The binder covered a surface of a YdhG-like domain-containing protein from Bacillales where strands and loops presented tyrosines and methionines, along with lysines and arginines, and the target's last helix completed the site. All structures and effects on binding described here were computed, not measured.

Target sequence: MTLPSNVNHYIDEIEDKTKQQATRELIEVIHSNLPEGFELGIYYNMPTWYIPFEIYPIGYHCEDNMPLPFLSVAAQKKHIAVYHMGIYGDPELLKWFENEYPKHMTTKLNMGKSCIRFTNSKKVPFELIRILVGKITPEQYIQIYEQRYK

Starting design, a helical minibinder of 72 residues: EDLAERLRRARSHREIERAVRDFLEEAGVETPEEAIQELRFFLIAQGLASPSGRLSEEDVREIVEMVRRYLQ

The two are predicted to dock like this:
């Protein structure tokens, strides 16, 4: 799988090799399994999947010239973060994720309203994430976004 | 002045980010970038519920709790 060069650069700069390997695998799993229509780039200095202007010309209403972001991955000091902008806007998806997490992990779910955190780079639930990212299409996320926008 | 009061005065996502960054730098956090990254995505997910440009008291409380995680 070929990732954009700026995303490869982001990954290459991760100092902890175990975290680097887990982050690369996570990005590749996400990129291969997101519904058609999402594109990958760098926004806010991290790998970000977004809905291109060709599909949603309005973009993110709070930033000039920024397409609507949906999902990001960050290798942070104490964890790997998955930022999923739609999960709290879809109560059935959130409930599904909360119910499925303990089938894949023995640790307590470490989650904020847009952020899922994995503190052990050796125990990232790639299969759970593969399934999660496939559940919301660009069209569905636009609906979630616009409902909250109003 | 405390972070909550600064957040109540903020009228844009950029003002919210600046308030949080300034607070963390004043508290001695040398690299606040991780907190700002989390804040940005919180605002994307939550800013949809605050069309007036002012944070609700619940949003202020949630941002303060988020920032507290980075003071260690």
């Amino acid at each position: 799988m070929t990732l954009p060069s700026n995303v490869n650069h982001y990954i290459d700069e991760i100092e902890d090799k175990t975290k680097q390997q887990a982050t690369r695998e996570l990005i590749e799993v996400i990129h291969s399994n997101l519904p058609e229509g999402f594109e990958l780039g760098i926004y806010y200095n991290m790998p970000t999947w977004y809905i291109p202007f060709e599909i949603y010309p309005i973009g993110y209403h709070c930033e000039d010239n920024m397409p609507l972001p949906f999902l990001s991955v960050a290798a942070q000091k104490k964890h790997i973060a998955v930022y999923h902008m739609g999960i709290y806007g879809d109560p059935e998806l959130l409930k599904w994720f909360e119910n499925e997490y303990p089938k894949h992990m023995t640790t307590k779910l470490n989650m904020g309203k847009s952020c899922i955190r994995f503190t052990n780079s050796k125990k990232v639930p790639f299969e759970l994430i593969r399934i999660l990212v496939g559940k919301i299409t660009p069209e569905q996320y636009i609906q979630i976004y616009e409902q909250r926008y109003k | 002045e405390d972070l909550a009061e600064r957040l109540r005065r903020a009228r844009s996502h950029r003002e919210i980010e600046r308030a949080v960054r300034d607070f963390l730098e004043e508290a001695g956090v040398e690299t606040p970038e991780e907190a700002i990254q989390e804040l940005r995505f919180f605002l994307i997910a939550q800013g949809l519920a605050s069309p007036s440009g002012r944070l609700s008291e619940e949003d202020v409380r949630e941002i303060v709790e988020m920032v507290r995680r980075y003071l260690q």

Every substitution was made in the binder, and each mutant was compared with its parent, the best design up to that point.

## Glu38Arg

Glu38, in the binder's third helix, lay against target Tyr83 and formed a salt bridge with target Arg117. The Glu38Arg mutant came out far behind in the prediction. It could not be placed reliably, probably because an attraction to Arg117 had become a repulsion.

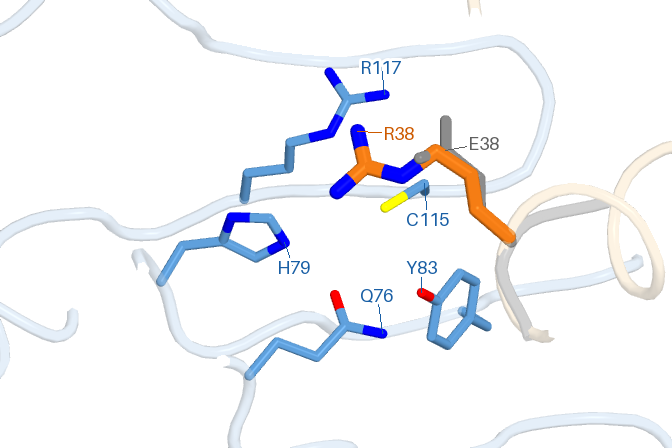
Glu38Arg overlaid on the parent's pose near target Tyr83 and Arg117, with the old side chain gray, the new one orange and target residues blue. Throughout, dashed lines are the polar contacts of just the one model drawn; the text follows the consensus of the predictions, so the two can differ.

## Gln37Glu and Phe42Trp

In the same helix, Gln37 touched target Met46, and Phe42 touched target Lys113. Together, Gln37Glu and Phe42Trp were predicted to diminish binding. Both contacts survived and Glu37 reached target Tyr83, but the binder shifted, perhaps to accommodate the added charge or bulk.

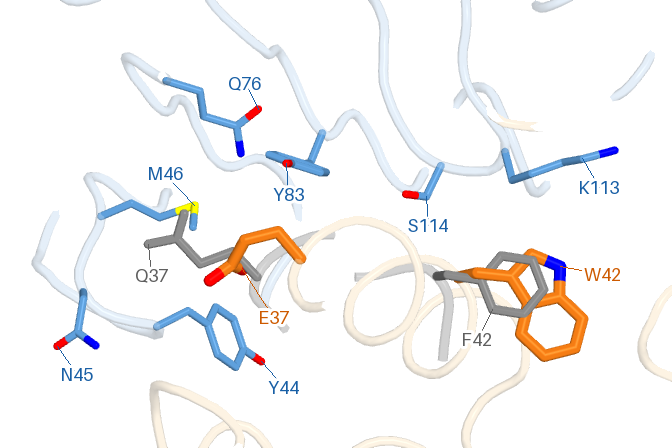
Gln37Glu and Phe42Trp with target Met46, Tyr83 and Lys113.

## Leu48Tyr and Tyr70Gln

Leu48Tyr changed a loop residue resting on target Arg148 and Tyr149, and Tyr70Gln a fourth-helix residue grazing target Gln76. The modelled interaction was essentially unchanged. Tyr48 made a backbone hydrogen bond to target His61, while Gln70 had no lasting partner, suggesting that neither original side chain was essential.

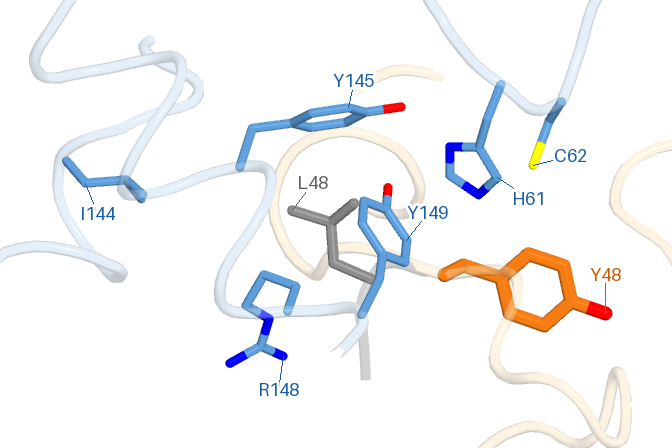
Leu48Tyr with target His61, Arg148 and Tyr149.

## Leu48Arg and Glu58Asp

Leu48Arg replaced the same leucine, while Glu58Asp shortened a fourth-helix residue salt-bridged to target Lys113. This mutant drew level with the parent in the prediction. The binder shifted and neither new residue held a contact, so the old contacts appeared dispensable.

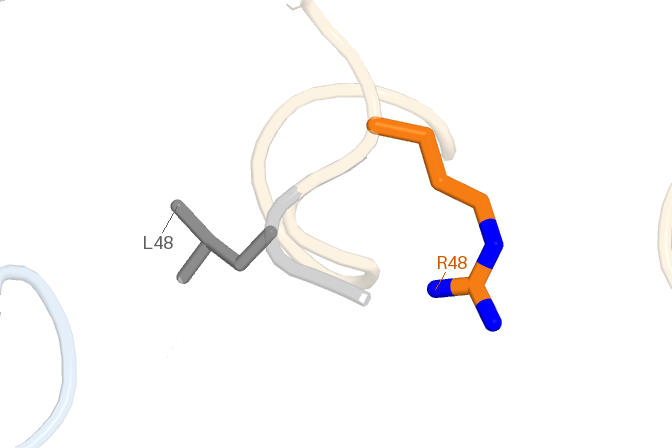
Leu48Arg, with the parent overlaid on the mutant's pose.

## Glu34Leu

Glu34, in the third helix, touched target Gln76 and hydrogen-bonded to the backbone of target Lys77. Glu34Leu was predicted to destabilize the complex. Leucine lay against target Asn45 instead, and its side chain's inability to hydrogen-bond was the likely cost.

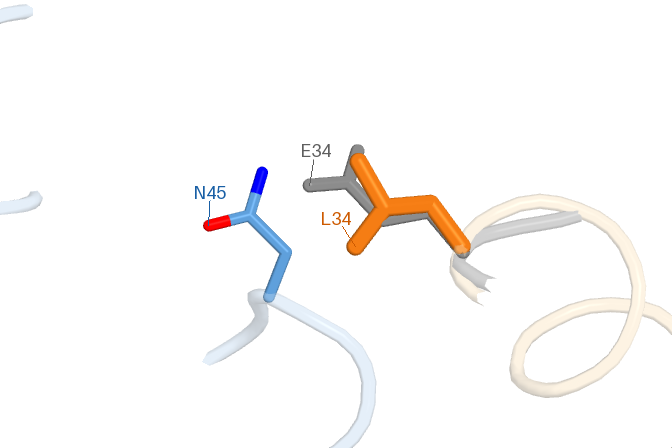
Glu34Leu beside target Asn45, with the parent overlaid on the mutant's pose.

## Phe41His and Ala49Thr

Phe41, in the third helix, sat among target Tyr44, Met46, Ser72, Tyr83 and Met85; the binder's loop residue Ala49 had no regular partner. With Phe41His and Ala49Thr, the modelled interaction got weaker. His41 hydrogen-bonded to target Ser72 but left Tyr44, Thr49 remained free, and the binder shifted. A polar ring may have suited this largely hydrophobic patch poorly, though its effect was not isolated.

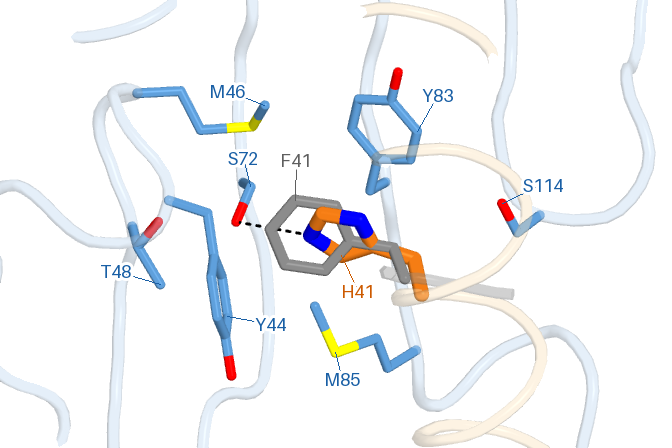
Phe41His with target Tyr44, Met46, Ser72 and Tyr83.

## Phe41Met

Phe41Met put a flexible, nonpolar chain into that same patch. It was predicted to boost binding, and the mutant became the parent. Met41 kept the ring's partners except target Ser72, while binder Glu38, Ile44 and Ala45 gained contacts with target Cys115, Tyr44 and Met85, respectively. Methionine probably let the helix settle more closely.

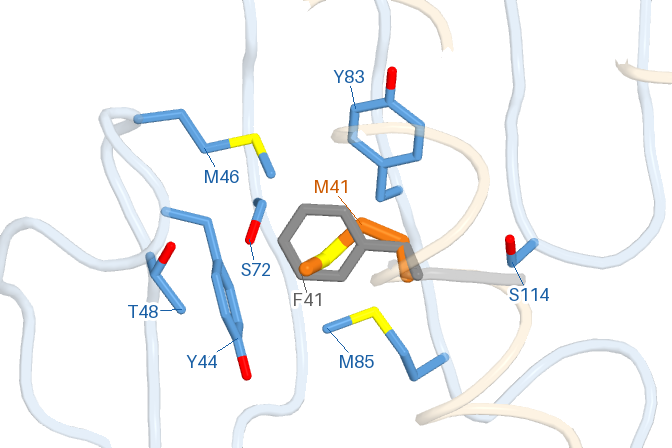
Phe41Met with target Tyr44, Met46, Tyr83 and Met85.

## Ala45Glu and Gln46Glu

At the end of the third helix, Ala45 touched target Met85 and made a backbone hydrogen bond to target Arg148, while Gln46 touched target Lys113. Ala45Glu with Gln46Glu was predicted to destabilize the complex severely. No dependable arrangement emerged. Crowding and buried charge at position 45 were plausible causes, but either substitution could have contributed.

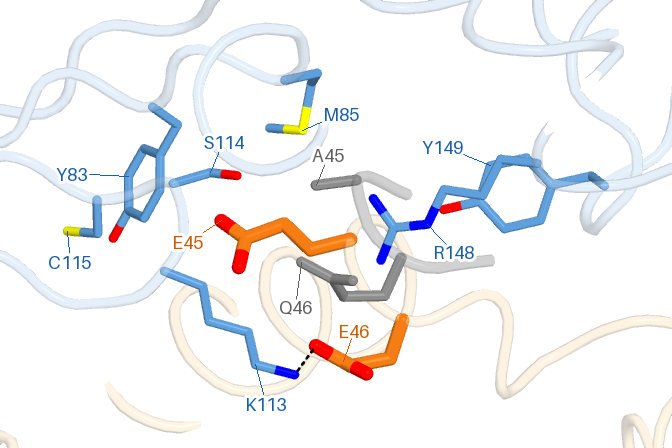
Ala45Glu and Gln46Glu with target Met85, Lys113 and Arg148.

## Glu34Ser and Gln37Val

Glu34 held target Gln76 and Lys77, while Gln37 touched target Met46 and hydrogen-bonded to the target's Gln76 and Tyr44 backbone. Glu34Ser with Gln37Val made the modelled interaction much weaker. Ser34 only brushed Gln76 and Val37 retained just Met46, pointing to the lost hydrogen bonds as the likely cause.

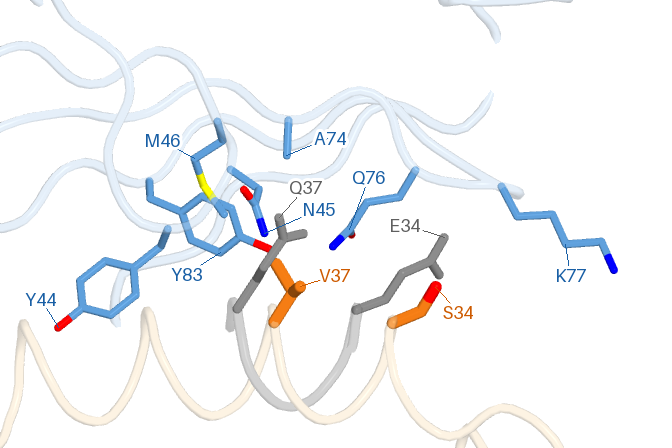
Glu34Ser and Gln37Val with target Tyr44, Met46, Gln76 and Lys77.

## Met41Phe and Ile44Glu

Met41Phe restored the ring in the hydrophobic patch, and Ile44Glu replaced a neighbor touching target Tyr44, Tyr60, Pro69 and Met85. The pair came out behind in the prediction. Phe41 kept methionine's partners, and Glu44 formed a salt bridge with target Arg148 and hydrogen bonds to target Tyr60 and Tyr149. However, the binder shifted and its Glu34 and Gln37 lost hydrogen bonds, possibly outweighing those gains.

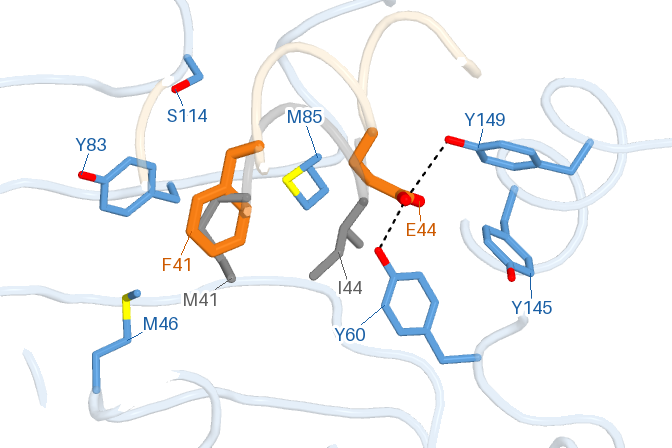
Met41Phe and Ile44Glu with target Tyr60, Met85 and Tyr149.

## Leu48Ala

In this parent, Leu48 only grazed target Tyr149. Leu48Ala was predicted to diminish binding. Alanine grazed the same residue, so local contacts did not explain the result, although binder Glu38 lost packing against target Tyr83 and Cys115.

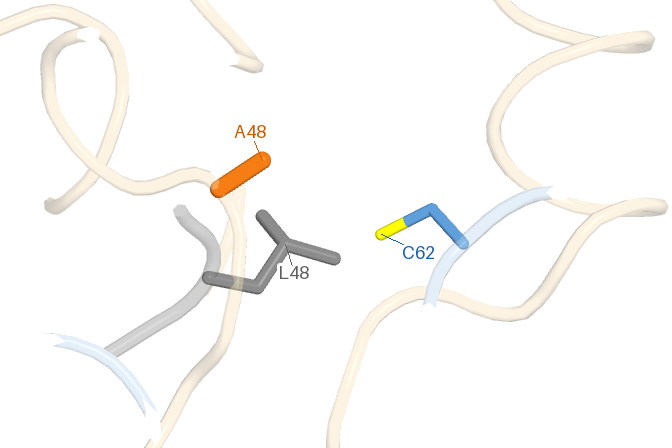
Leu48Ala near target Cys62.

## Gln46Asn

Gln46Asn shortened the side chain lying against target Lys113. The modelled interaction got weaker. Asn46 brushed target Arg148 and Tyr149 instead, the binder moved, and its Glu58 lost the salt bridge to Lys113. The rearrangement may have mattered more than any single contact.

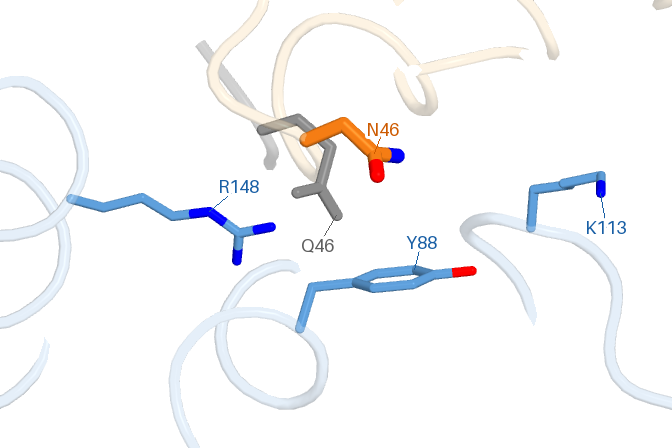
Gln46Asn with target Tyr88, Lys113 and Arg148.

## Glu34Asp and Arg40His

Glu34Asp shortened the acid beside target Gln76 and Lys77, while Arg40His changed a third-helix residue resting on target Tyr44. The pair was predicted to stabilize the complex and was carried forward. Asp34 preserved the hydrogen bonds, and His40 still touched Tyr44. Less flexible side chains may have been cheaper to immobilize, but neither substitution could be credited alone.

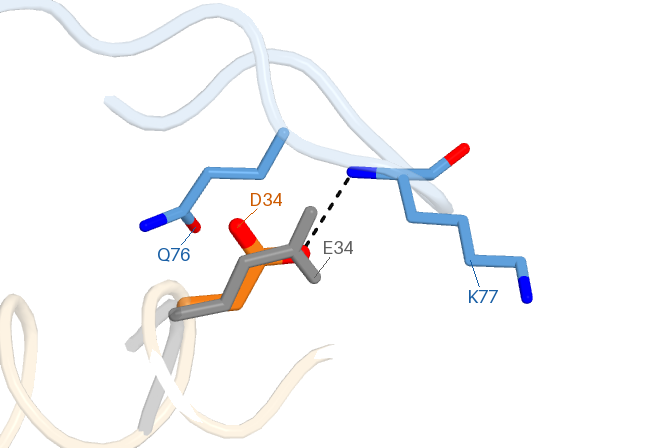
Glu34Asp with target Gln76 and Lys77.

## Glu38Leu and Tyr70Phe

Glu38Leu removed the acid contacting target Tyr83 and Arg117, and Tyr70Phe altered a ring skimming target Gln76 and His79. The mutant fell far behind in the prediction. It had no reliable placement, which, as with Glu38Arg, suggested a need for the salt bridge.

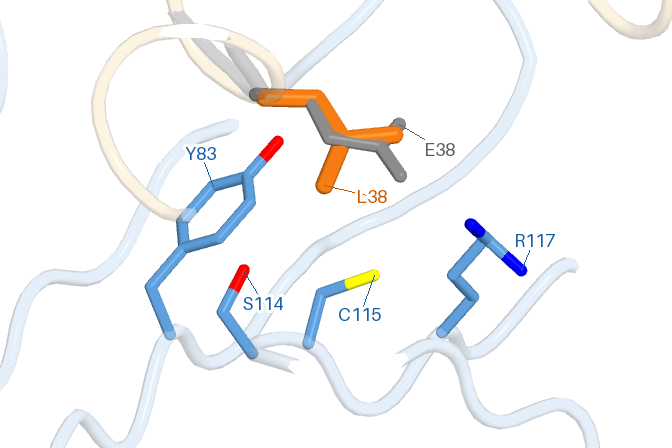
Glu38Leu overlaid on the parent's pose, with target Tyr83 and Arg117.

## Met41Ala and Ile44Arg

Met41 filled the hydrophobic patch, and Ile44 touched target Tyr60, Pro69 and Met85. Met41Ala with Ile44Arg was predicted to diminish binding. Arg44 kept isoleucine's partners and added target Tyr44, but Ala41 reached only target Tyr83. An underfilled patch was a likely cause, though the new charge could also have mattered.

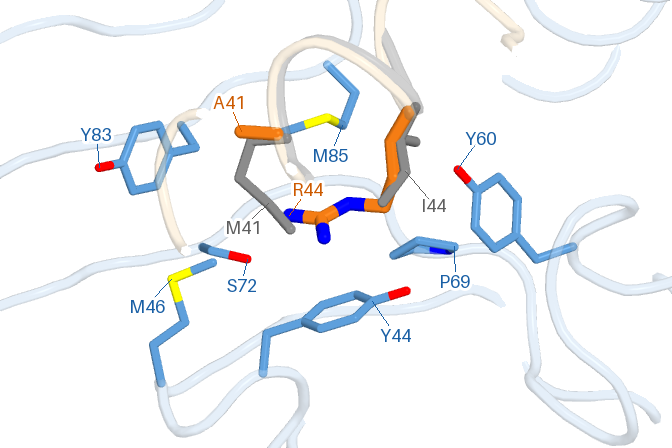
Met41Ala and Ile44Arg with target Tyr44, Tyr60, Tyr83 and Met85.

## Gln37Tyr and Glu38Leu

Gln37Tyr replaced the hydrogen-bonding partner of target Tyr44 and Gln76, and Glu38Leu the acid paired with target Arg117. The modelled interaction became far weaker. Once again, a binder lacking Glu38 found no convincing position, leaving tyrosine's own effect unknown.

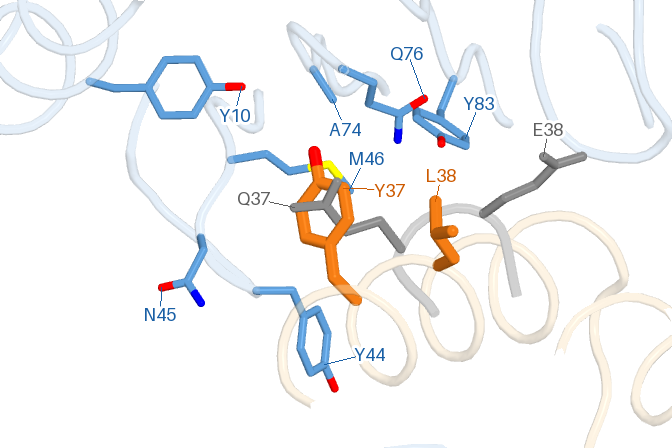
Gln37Tyr and Glu38Leu with target Tyr44, Met46, Gln76 and Tyr83.

## Gln46Ser and Arg69Asp

Gln46 now only brushed target Lys113 and Arg148, while Arg69, in the binder's fourth helix, lay against the like-charged target Arg117. The mutant with Gln46Ser and Arg69Asp came out ahead in the prediction and became the parent. Ser46 had no persistent contact, Asp69 lightly touched Arg117, and binder Glu33 gained a hydrogen bond to target Asn45. Relief of charge repulsion was a plausible reason, though the substitutions were not tested separately.

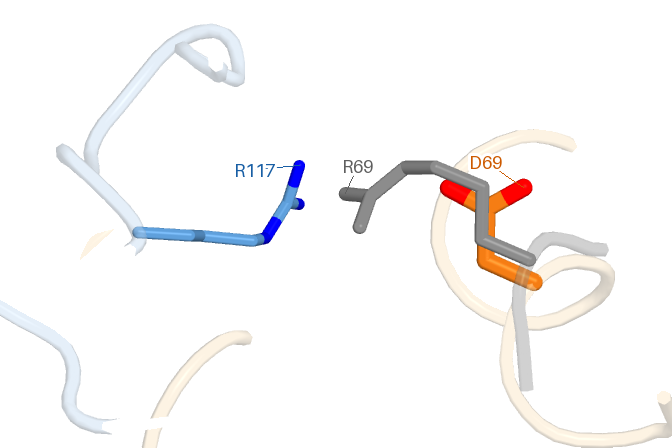
Arg69Asp beside target Arg117.

## Met41Phe and Pro51His

Met41Phe returned phenylalanine to the hydrophobic patch, and Pro51His replaced a loop residue resting on target His61 and Cys62. Together they were predicted to diminish binding sharply. Phe41 kept its place, but His51 lost the proline's contacts, and binder Glu33 and Asp34 lost hydrogen bonds. An altered loop may have compounded the cost of giving up methionine.

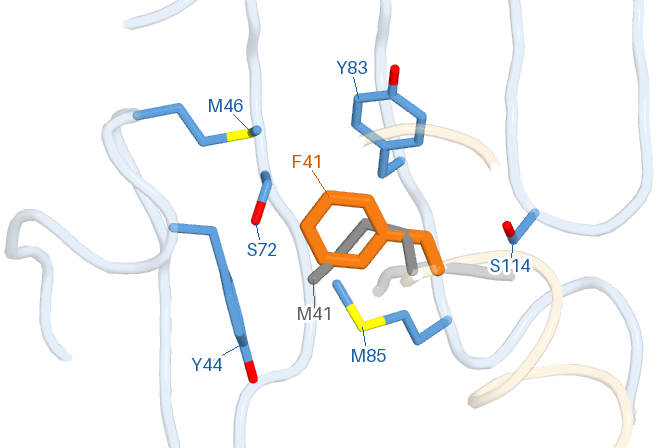
Met41Phe with target Tyr44, Met46, Ser72, Tyr83 and Met85.

## Leu48Met

Leu48Met changed the loop residue at the edge of target Tyr149. Predicted binding stayed about the same, and the parent was retained. Methionine made the same glancing contact, consistent with a position that tolerated various larger side chains.

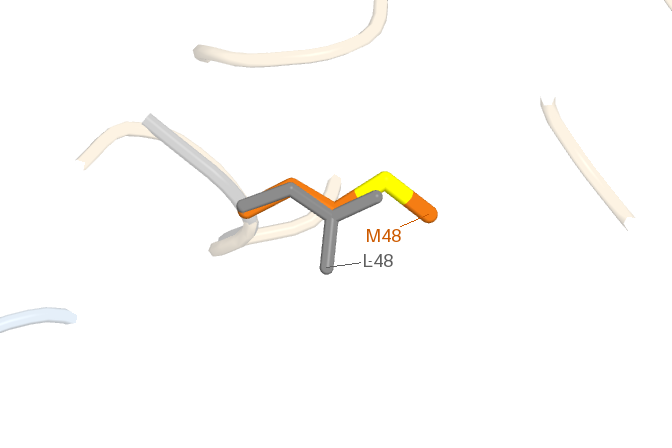
Leu48Met, with no target residue near enough to be drawn.

## The resulting design

The best design carried Glu34Asp, Arg40His, Phe41Met, Gln46Ser and Arg69Asp. It came out far ahead of the starting design in the prediction, with a confidently modelled interface.

Final sequence: EDLAERLRRARSHREIERAVRDFLEEAGVETPEDAIQELHMFLIASGLASPSGRLSEEDVREIVEMVRDYLQ

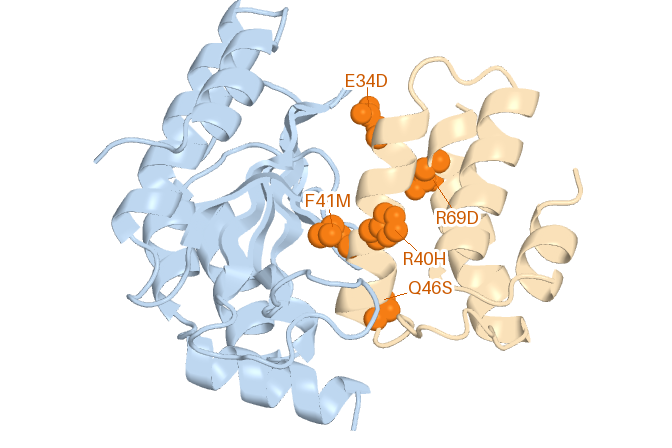
The final complex, with the target pale blue, the binder pale orange and the substituted side chains as orange spheres.

The predictions favored a binder whose third helix carried the interface. At its center they preferred methionine to phenylalanine at position 41, against target Tyr44, Met46, Tyr83 and Met85, with nonpolar Ile44 and small Ala45 alongside. They also favored polar anchors: Glu38 paired with target Arg117, and an acid at 34 and glutamine at 37 hydrogen-bonding around target Gln76. His40, Ser46 and Asp69 were favored only as members of pairs, while position 48 accepted several large side chains.

The changes to avoid, by these predictions, were removing the acid at 38, stripping the hydrogen bonds from 34 and 37, and introducing Asn46 or Ala48. Paired substitutions also argued, less directly, against a small or polar residue at 41, charge at 44 or 45, replacing Pro51, and leaving a positive charge beside target Arg117.